The target is ClpS, the ATP-dependent Clp protease adapter protein, from Paracoccaceae: MSEKVVLLPKTATRSAPARPALHRVLLVNDDFTPRDFVVTVLGAVFRMGPERARGVMLTAHRRGCCVVAVFTREVAETKAGQATAMGTRAGYPLRFTTEPEC

The starting design is an 83-residue minibinder: GEEELERALETFMRAPVGEAIKAAYDLEQALLAVLKEPRLREAATEDFFDLLLEIVSDPTPEALKRAQERHRRKVRRYMAAIQ

In silico complex, binder last:
């Protein structure tokens, strides 16, 4: 199943047809995971090019976290889990979290 | 060089589930140190990403052994291609 990102405008107060709940995946900054390893994980899990990955890391460093991608809930949770597990199993405190887009 | 690559490959092949990600990462660095052709480097990187996803998605020793054997064959093909 390919990854799909669907961005829809919110309706203010009216019930609308059901839409997939979108969740953002966030890279949480840490001072211990090597930068090249973070770039590797971003490439492997999110297919992010190295220049964009470095930008994401700079933003996470400056602001504490950075949005990496937006997916449906199940996809976001799976990818955040895979990325975090790559770090944990390599001995690093690398962490990716999810939250609702809205 | 090639000596470091052979050692990294042996380390990766012997790695248990809990050490496989780090060993795969070290193997990739050793491989890229000897691969100079951009197309080969790109292919090796794609294979490495696939390996990491495979290892993290099924953390069983049996799945790891299959992944290790498959990846070793890919690494050997890269080594042969630089002759």
């Amino acid at each position: 199943m390919s990854e799909k990102v669907v961005l829809l405008p919110k309706t203010a107060t009216r019930s609308a047809p059901a839409r997939p709940a979108l969740h953002r995946v966030l890279l949480v900054n840490d001072d211990f995971t090597p930068r090249d390893f973070v770039v590797t994980v971003l490439g492997a899990v999110f297919r992010m090019g190295p220049e964009r990955a470095r930008g994401v890391m700079l933003t996470a460093h400056r602001r504490g976290c950075c949005v990496v991608a937006v997916f449906t809930r199940e996809v976001a949770e799976t990818k955040a889990g895979q990325a975090t597990a790559m770090g944990t199993r390599a001995g690093y405190p690398l962490r990716f979290t999810t939250e609702p887009e809205c | 060089g090639e000596e470091e690559l052979e050692r990294a490959l042996e380390t990766f092949m012997r790695a248990p589930v809990g050490e496989a990600i780090k060993a795969a990462y070290d193997l990739e660095q050793a491989l890229l140190a000897v691969l100079k052709e951009p197309r080969l480097r790109e292919a090796a990187t794609e294979d490495f990403f696939d390996l990491l996803l495979e290892i993290v998605s099924d953390p069983t020793p049996e799945a790891l052994k299959r992944a290790q054997e498959r990846h070793r064959r890919k690494v050997r093909r890269y080594m042969a291609a630089i002759q």

The site spans two helical stretches of the target, one carrying F37, T40, G43, A44 and V45, the other Q82, A85, M86 and R89. The binder covers it with I21 and Y25 from helix 2 and F48, F49, L52, L53 and V56 from helix 3. Binder S57 hydrogen-bonds to target Q82, and the backbones of binder V17 and I55 to target R89.

All structures and outcomes here are computed, so experiments might show different effects. Mutations are always in the binder, and target residues are labelled as such.

## Variant 1: K22->S and F49->I

K22 in helix 2 grazes target A90 and Y92, while F49 in helix 3 rests on target G43 and A44. The pair scores far below the starting design, and no reliable pose emerges. Either the shortened side chain at 22 or the lost ring at 49 could be responsible.

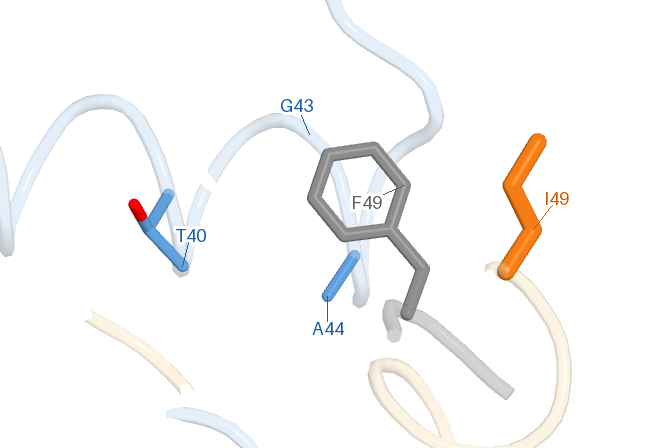
F49->I overlaid on the earlier pose near target T40, G43 and A44, with the old side chain gray, the new one orange and target residues blue. Here and below, any dashes link polar atoms that lie close in one sampled model; a bond that most other predictions lack is treated as absent in the text.

## Variant 2: Y25->R and L53->R

Y25 lies against target F37 and T40, and L53 against target V45 and M86. Replacing both is predicted to be very damaging, leaving the binder without a dependable placement. Two charges on largely nonpolar patches are probably costly, though their effects cannot be separated.

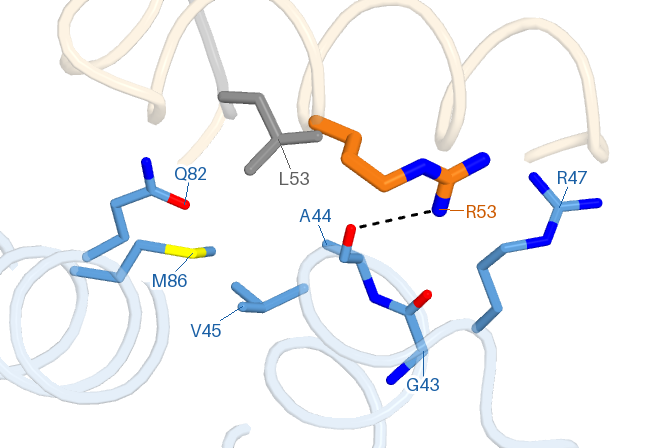
L53->R with target A44, V45, R47 and M86.

## Variant 3: Y25->F and Q29->R

Y25 loses its hydroxyl over target F37 and T40, and Q29, a turn along helix 2 with no steady target contact, becomes positive. The modelled interface improves, and both mutations enter the running best. F25 keeps the same partners and binder F49 gains target T40, but R29 makes no lasting contact. The contacts do not reveal which mutation helps.

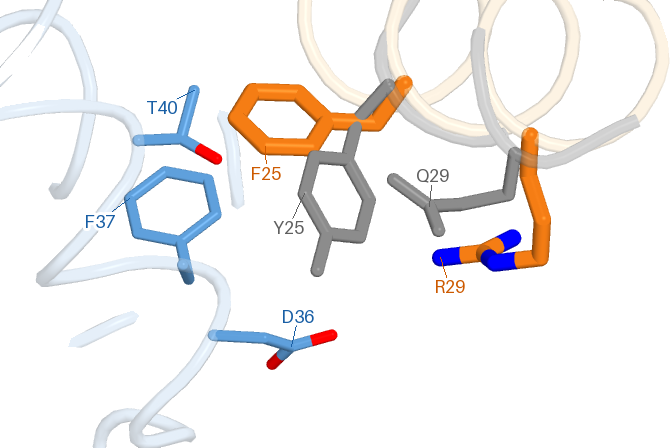
Y25->F and Q29->R with target D36, F37 and T40.

## Variant 4: V56->N

V56 in helix 3 nestles among target Q82, A85 and M86. Asparagine is predicted to destabilize the complex greatly. N56 hydrogen-bonds to target R89 and the backbone of target Q82, and binder R29 pairs with target D36. However, binder L53 leaves target M86 and binder S57 loses its bond to target Q82. The new polar contacts apparently cannot repay the cost of an amide in valine's nonpolar niche.

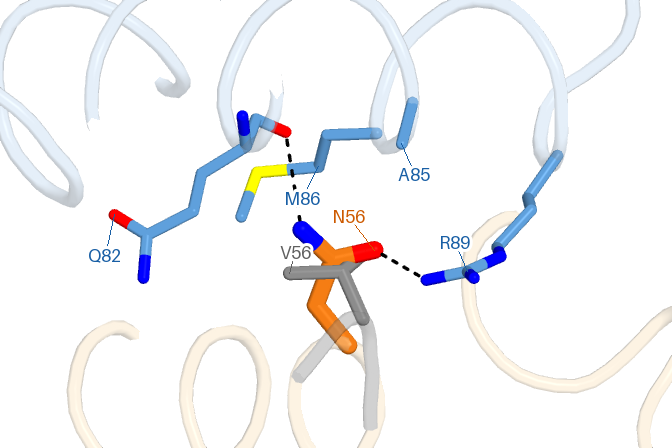
V56->N with target Q82, A85, M86 and R89.

## Variant 5: G18->D and I21->A

G18, in the loop before helix 2, brushes target R89, and I21 sits against target F37. The variant scores far below the running best, with no convincing pose. Alanine may leave a gap beside the target's ring, or the loop may need glycine's flexibility.

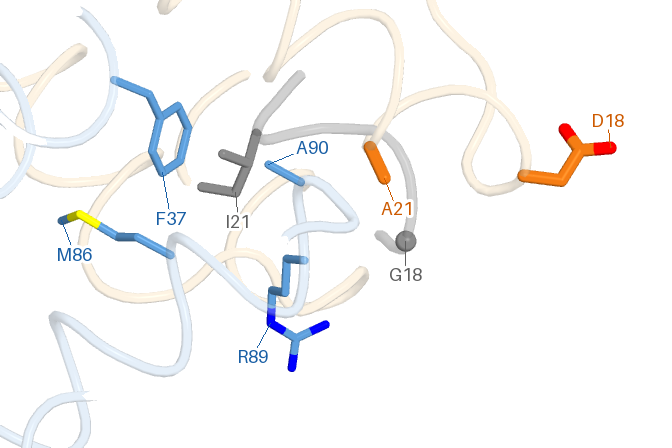
I21->A and G18->D overlaid on the earlier pose near target F37, M86 and R89.

## Variant 6: E46->Q and L53->A

E46 in helix 3 forms a salt bridge with target R47, and L53 covers target V45 and M86. The modelled interface deteriorates sharply and the pose becomes uncertain. A charge pair and a hydrophobic contact are removed together, so neither alone can be blamed.

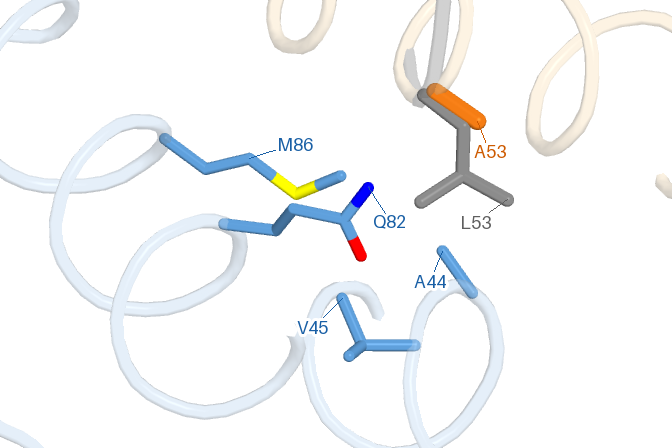
L53->A overlaid on the earlier pose near target A44, V45 and M86.

## Variant 7: D50->P and L53->A

D50 only skims target R47, and L53 is again trimmed back from target V45 and M86. This combination is predicted to be severely damaging and yields no trustworthy pose. Every variant replacing L53 has fared badly, suggesting that leucine matters, but proline could also distort helix 3.

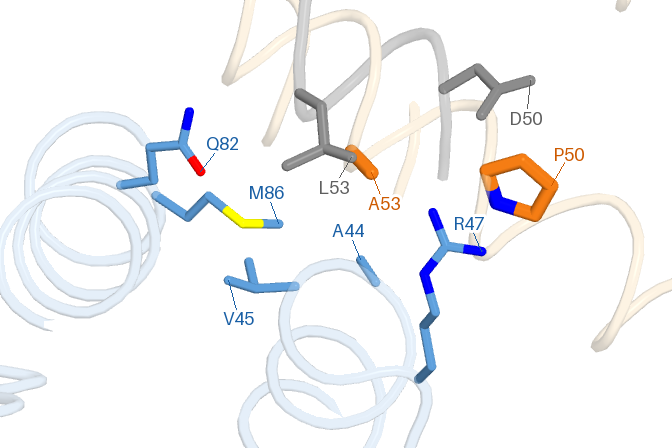
L53->A and D50->P with target V45, R47 and M86.

## Variant 8: F49->I

F49, now spanning target T40, G43 and A44, is changed on its own. The variant scores far below the running best and has no reliable placement, so this mutation could account for variant 1. Glycine and alanine present a shallow surface, which isoleucine, branched close to the backbone, probably fits poorly.

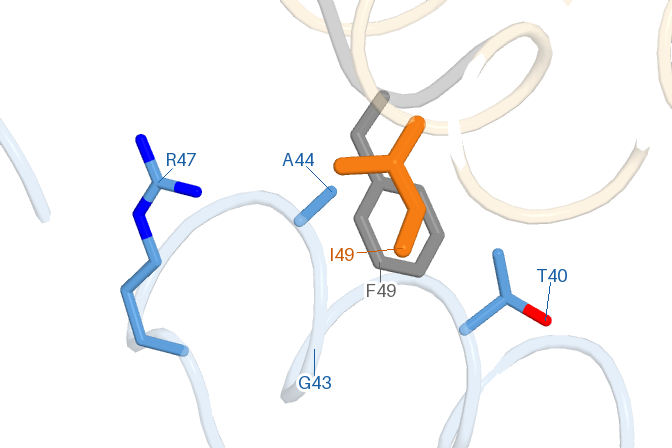
F49->I with target T40, G43, A44 and R47.

## Variant 9: I21->A and F25->Y

I21 and F25 both touch target F37, and F25 also meets target T40. Shrinking one and restoring the other's hydroxyl is predicted to destabilize the complex strongly, with no settled pose. Since tyrosine was compatible with the starting complex, the lost bulk at 21 is the likelier cause.

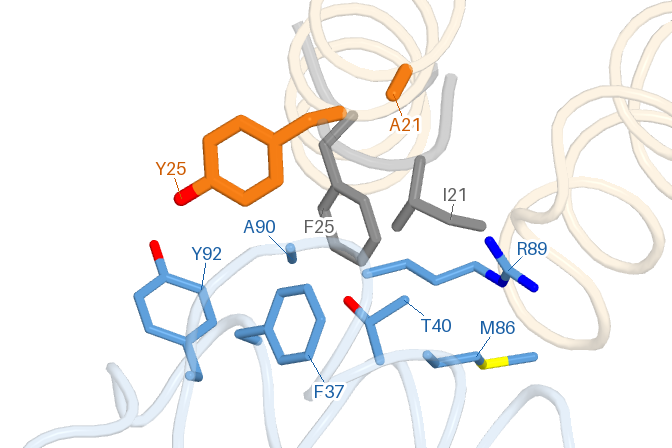
I21->A and F25->Y overlaid on the earlier pose near target F37, T40 and M86.

## Variant 10: F48->A

F48 in helix 3 leans on target T40. Removing its ring is predicted to be highly advantageous, and A48 joins F25 and R29 in the running best. Alanine has no steady target contact, but binder I21 gains target M86, binder F25 gains target D36, and binder L53 gains target A44. The ring may have kept its neighbours from seating fully.

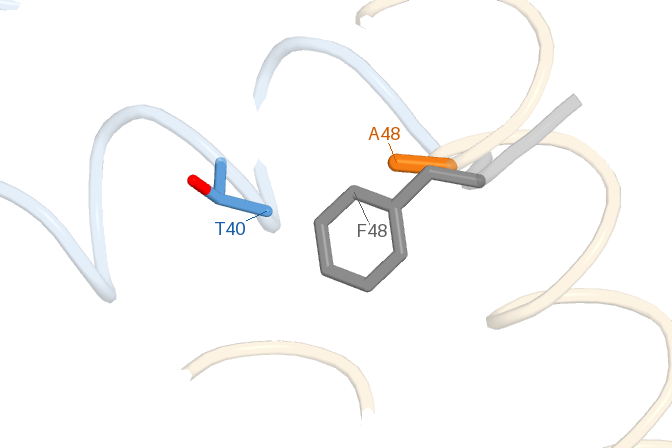
F48->A with target T40.

## Variant 11: F49->M and S57->D

F49 covers target T40, G43 and A44, while S57 in helix 3 hydrogen-bonds to target Q82. The modelled interface deteriorates. D57 keeps that bond, but M49 no longer reaches target T40. Binder L53 also loses target A44, and the binder I55 backbone releases target R89. Helix 3 may sit less snugly, through either mutation.

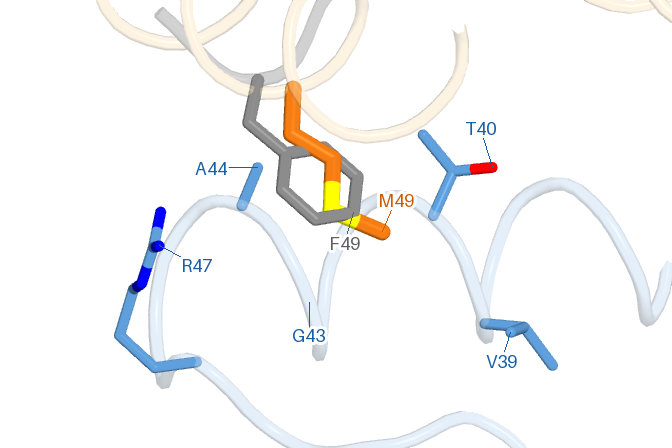
F49->M with target T40, G43 and A44.

## Variant 12: I21->F and F49->I

I21 now lies among target F37, M86 and R89, and F49 still covers target T40, G43 and A44. The pair scores far below the running best, without a credible pose. F49->I was already very damaging alone, so this says little about a ring at 21.

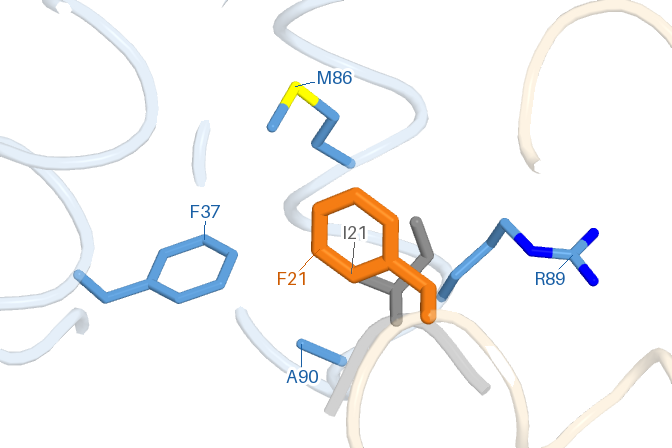
I21->F with target F37, M86 and R89.

## Variant 13: F25->Y

F25 rests against target D36, F37 and T40. Tyrosine is predicted to be tolerated, scoring about level, and the running best keeps phenylalanine. Y25 retains all three partners and adds a hydrogen bond to the backbone of target F37. The shared ring seems to be what counts, which hints that Q29->R supplied the gain in variant 3.

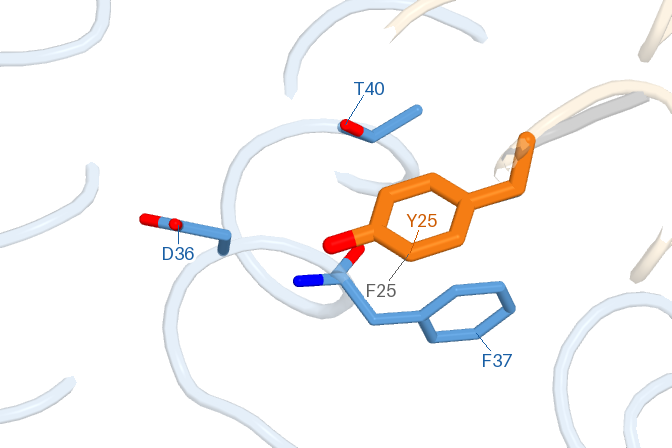
F25->Y with target D36, F37 and T40.

## Variant 14: R29->D

In the running best, R29 forms a salt bridge with target D36. Reversing its charge is predicted to destabilize the complex severely, and no dependable pose remains. Aspartate probably turns an attraction into a repulsion.

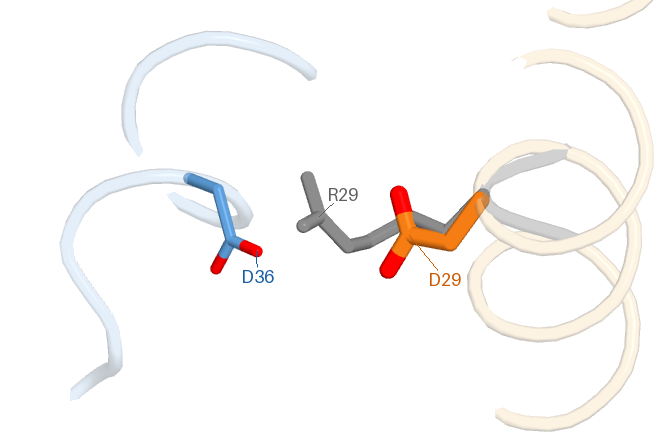
R29->D overlaid on the earlier pose near target D36.

## Variant 15: K22->Y

K22 now lies along target A90 and Y92. With tyrosine, the modelled interface deteriorates greatly and the binder's placement is unresolved. A flexible lysine can follow the edge of the site, where a broad, rigid ring may not fit.

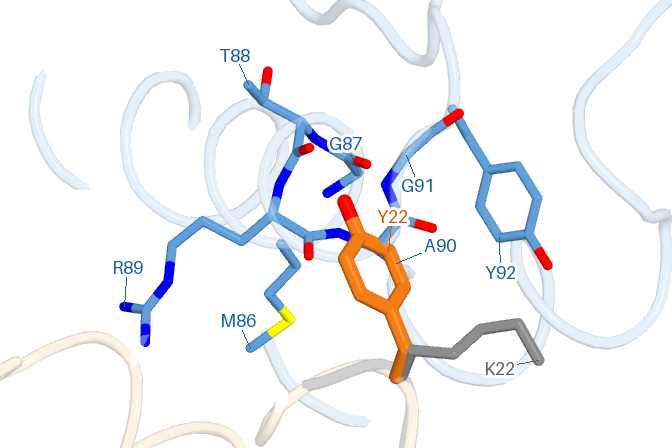
K22->Y overlaid on the earlier pose near target R89, A90 and Y92.

## Variant 16: L52->Q

L52 in helix 3 presses on target M86. Glutamine is predicted to be very damaging, giving no reliable pose. Target M86 also touches binder I21, L53 and V56, and a polar amide is probably hard to bury in this hydrophobic cluster.

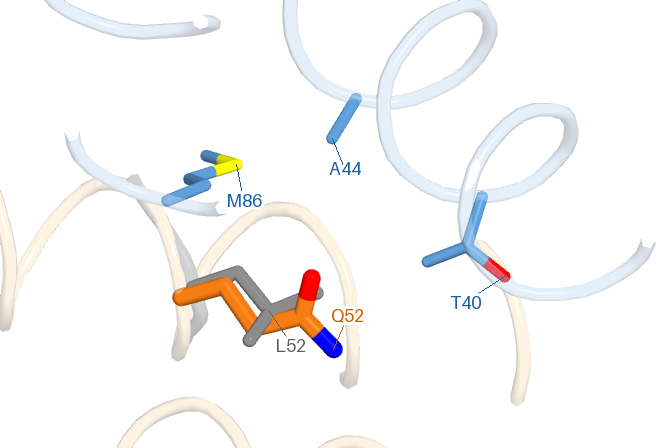
L52->Q overlaid on the earlier pose near target T40, A44 and M86.

## Variant 17: F49->R

The F49 ring over target T40, G43 and A44 gives way to a long, charged side chain. The variant scores about even with the running best, which stays unchanged. R49 lies along target G43, A44 and R47 and hydrogen-bonds to the backbone of target G43. That bond may offset the like charge of target R47 and binder L53's loss of target A44 and M86.

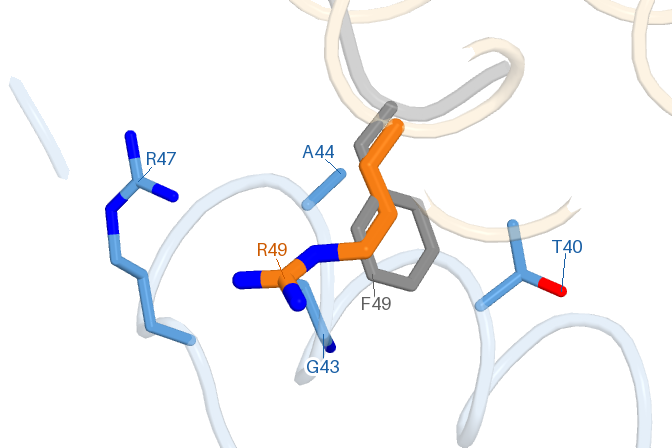
F49->R with target T40, G43, A44 and R47.

## Variant 18: F49->L

Here F49, on the same patch of target T40, G43 and A44, becomes a smaller hydrophobe. The result scores below the running best. L49 keeps all three partners, but binder L53 loses target A44 and M86, and the binder V17 backbone releases target R89. Leucine may seat the binder differently without offering a compensating bond like arginine's.

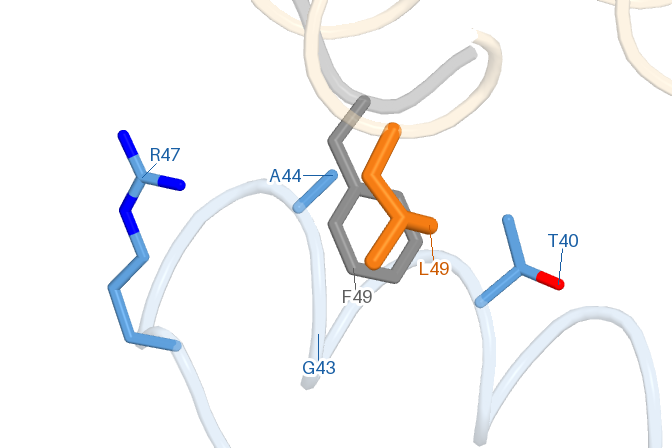
F49->L with target T40, G43 and A44.

## Variant 19: E46->R

E46 pairs with target R47, and arginine reverses its charge. This is predicted to destabilize the complex. R46 finds no steady partner, and both binder backbone bonds to target R89 disappear, although binder P59 now touches that residue. Losing the salt bridge plausibly lets the binder shift.

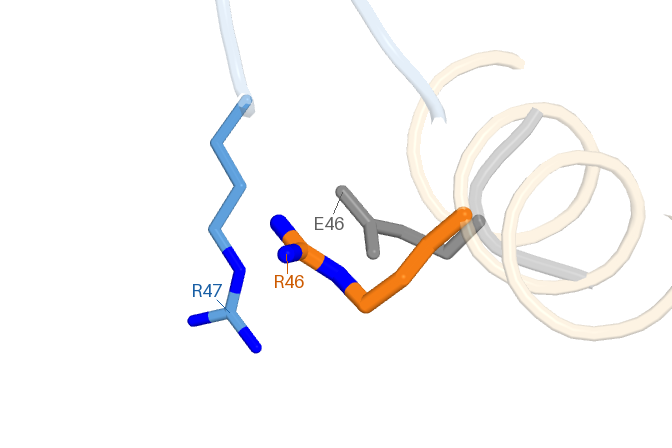
E46->R with target R47.

## What the target wants

The best design overall is variant 10, carrying Y25->F, Q29->R and F48->A. It scores far above the start and has a confidently modelled interface: GEEELERALETFMRAPVGEAIKAAFDLERALLAVLKEPRLREAATEDAFDLLLEIVSDPTPEALKRAQERHRRKVRRYMAAIQ

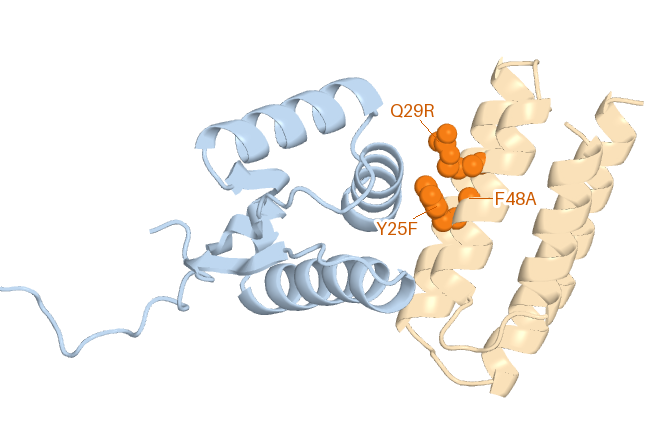
The whole final complex, with the target pale blue, the binder pale orange and side chains that differ from the start as orange spheres.

The predictions favor a hydrophobic centre, with binder I21, L52, L53 and V56 gathered around target M86 and an aromatic ring at binder position 25 over target F37. The evidence is direct for L52 and V56, while I21 and L53 were only changed in pairs. Binder position 48 does much better with alanine than phenylalanine. At 49, phenylalanine suits the shallow surface of target G43 and A44, and arginine does about as well.

Around the rim, the models prefer complementary charges, binder R29 facing target D36 and binder E46 facing target R47, with binder K22 along target A90 and Y92. The best design also retains hydrogen bonds to target Q82 and R89. The predictions argue against reversing either paired charge and, in the binder, against polar amides at 52 or 56, tyrosine at 22, and leucine or especially isoleucine at 49.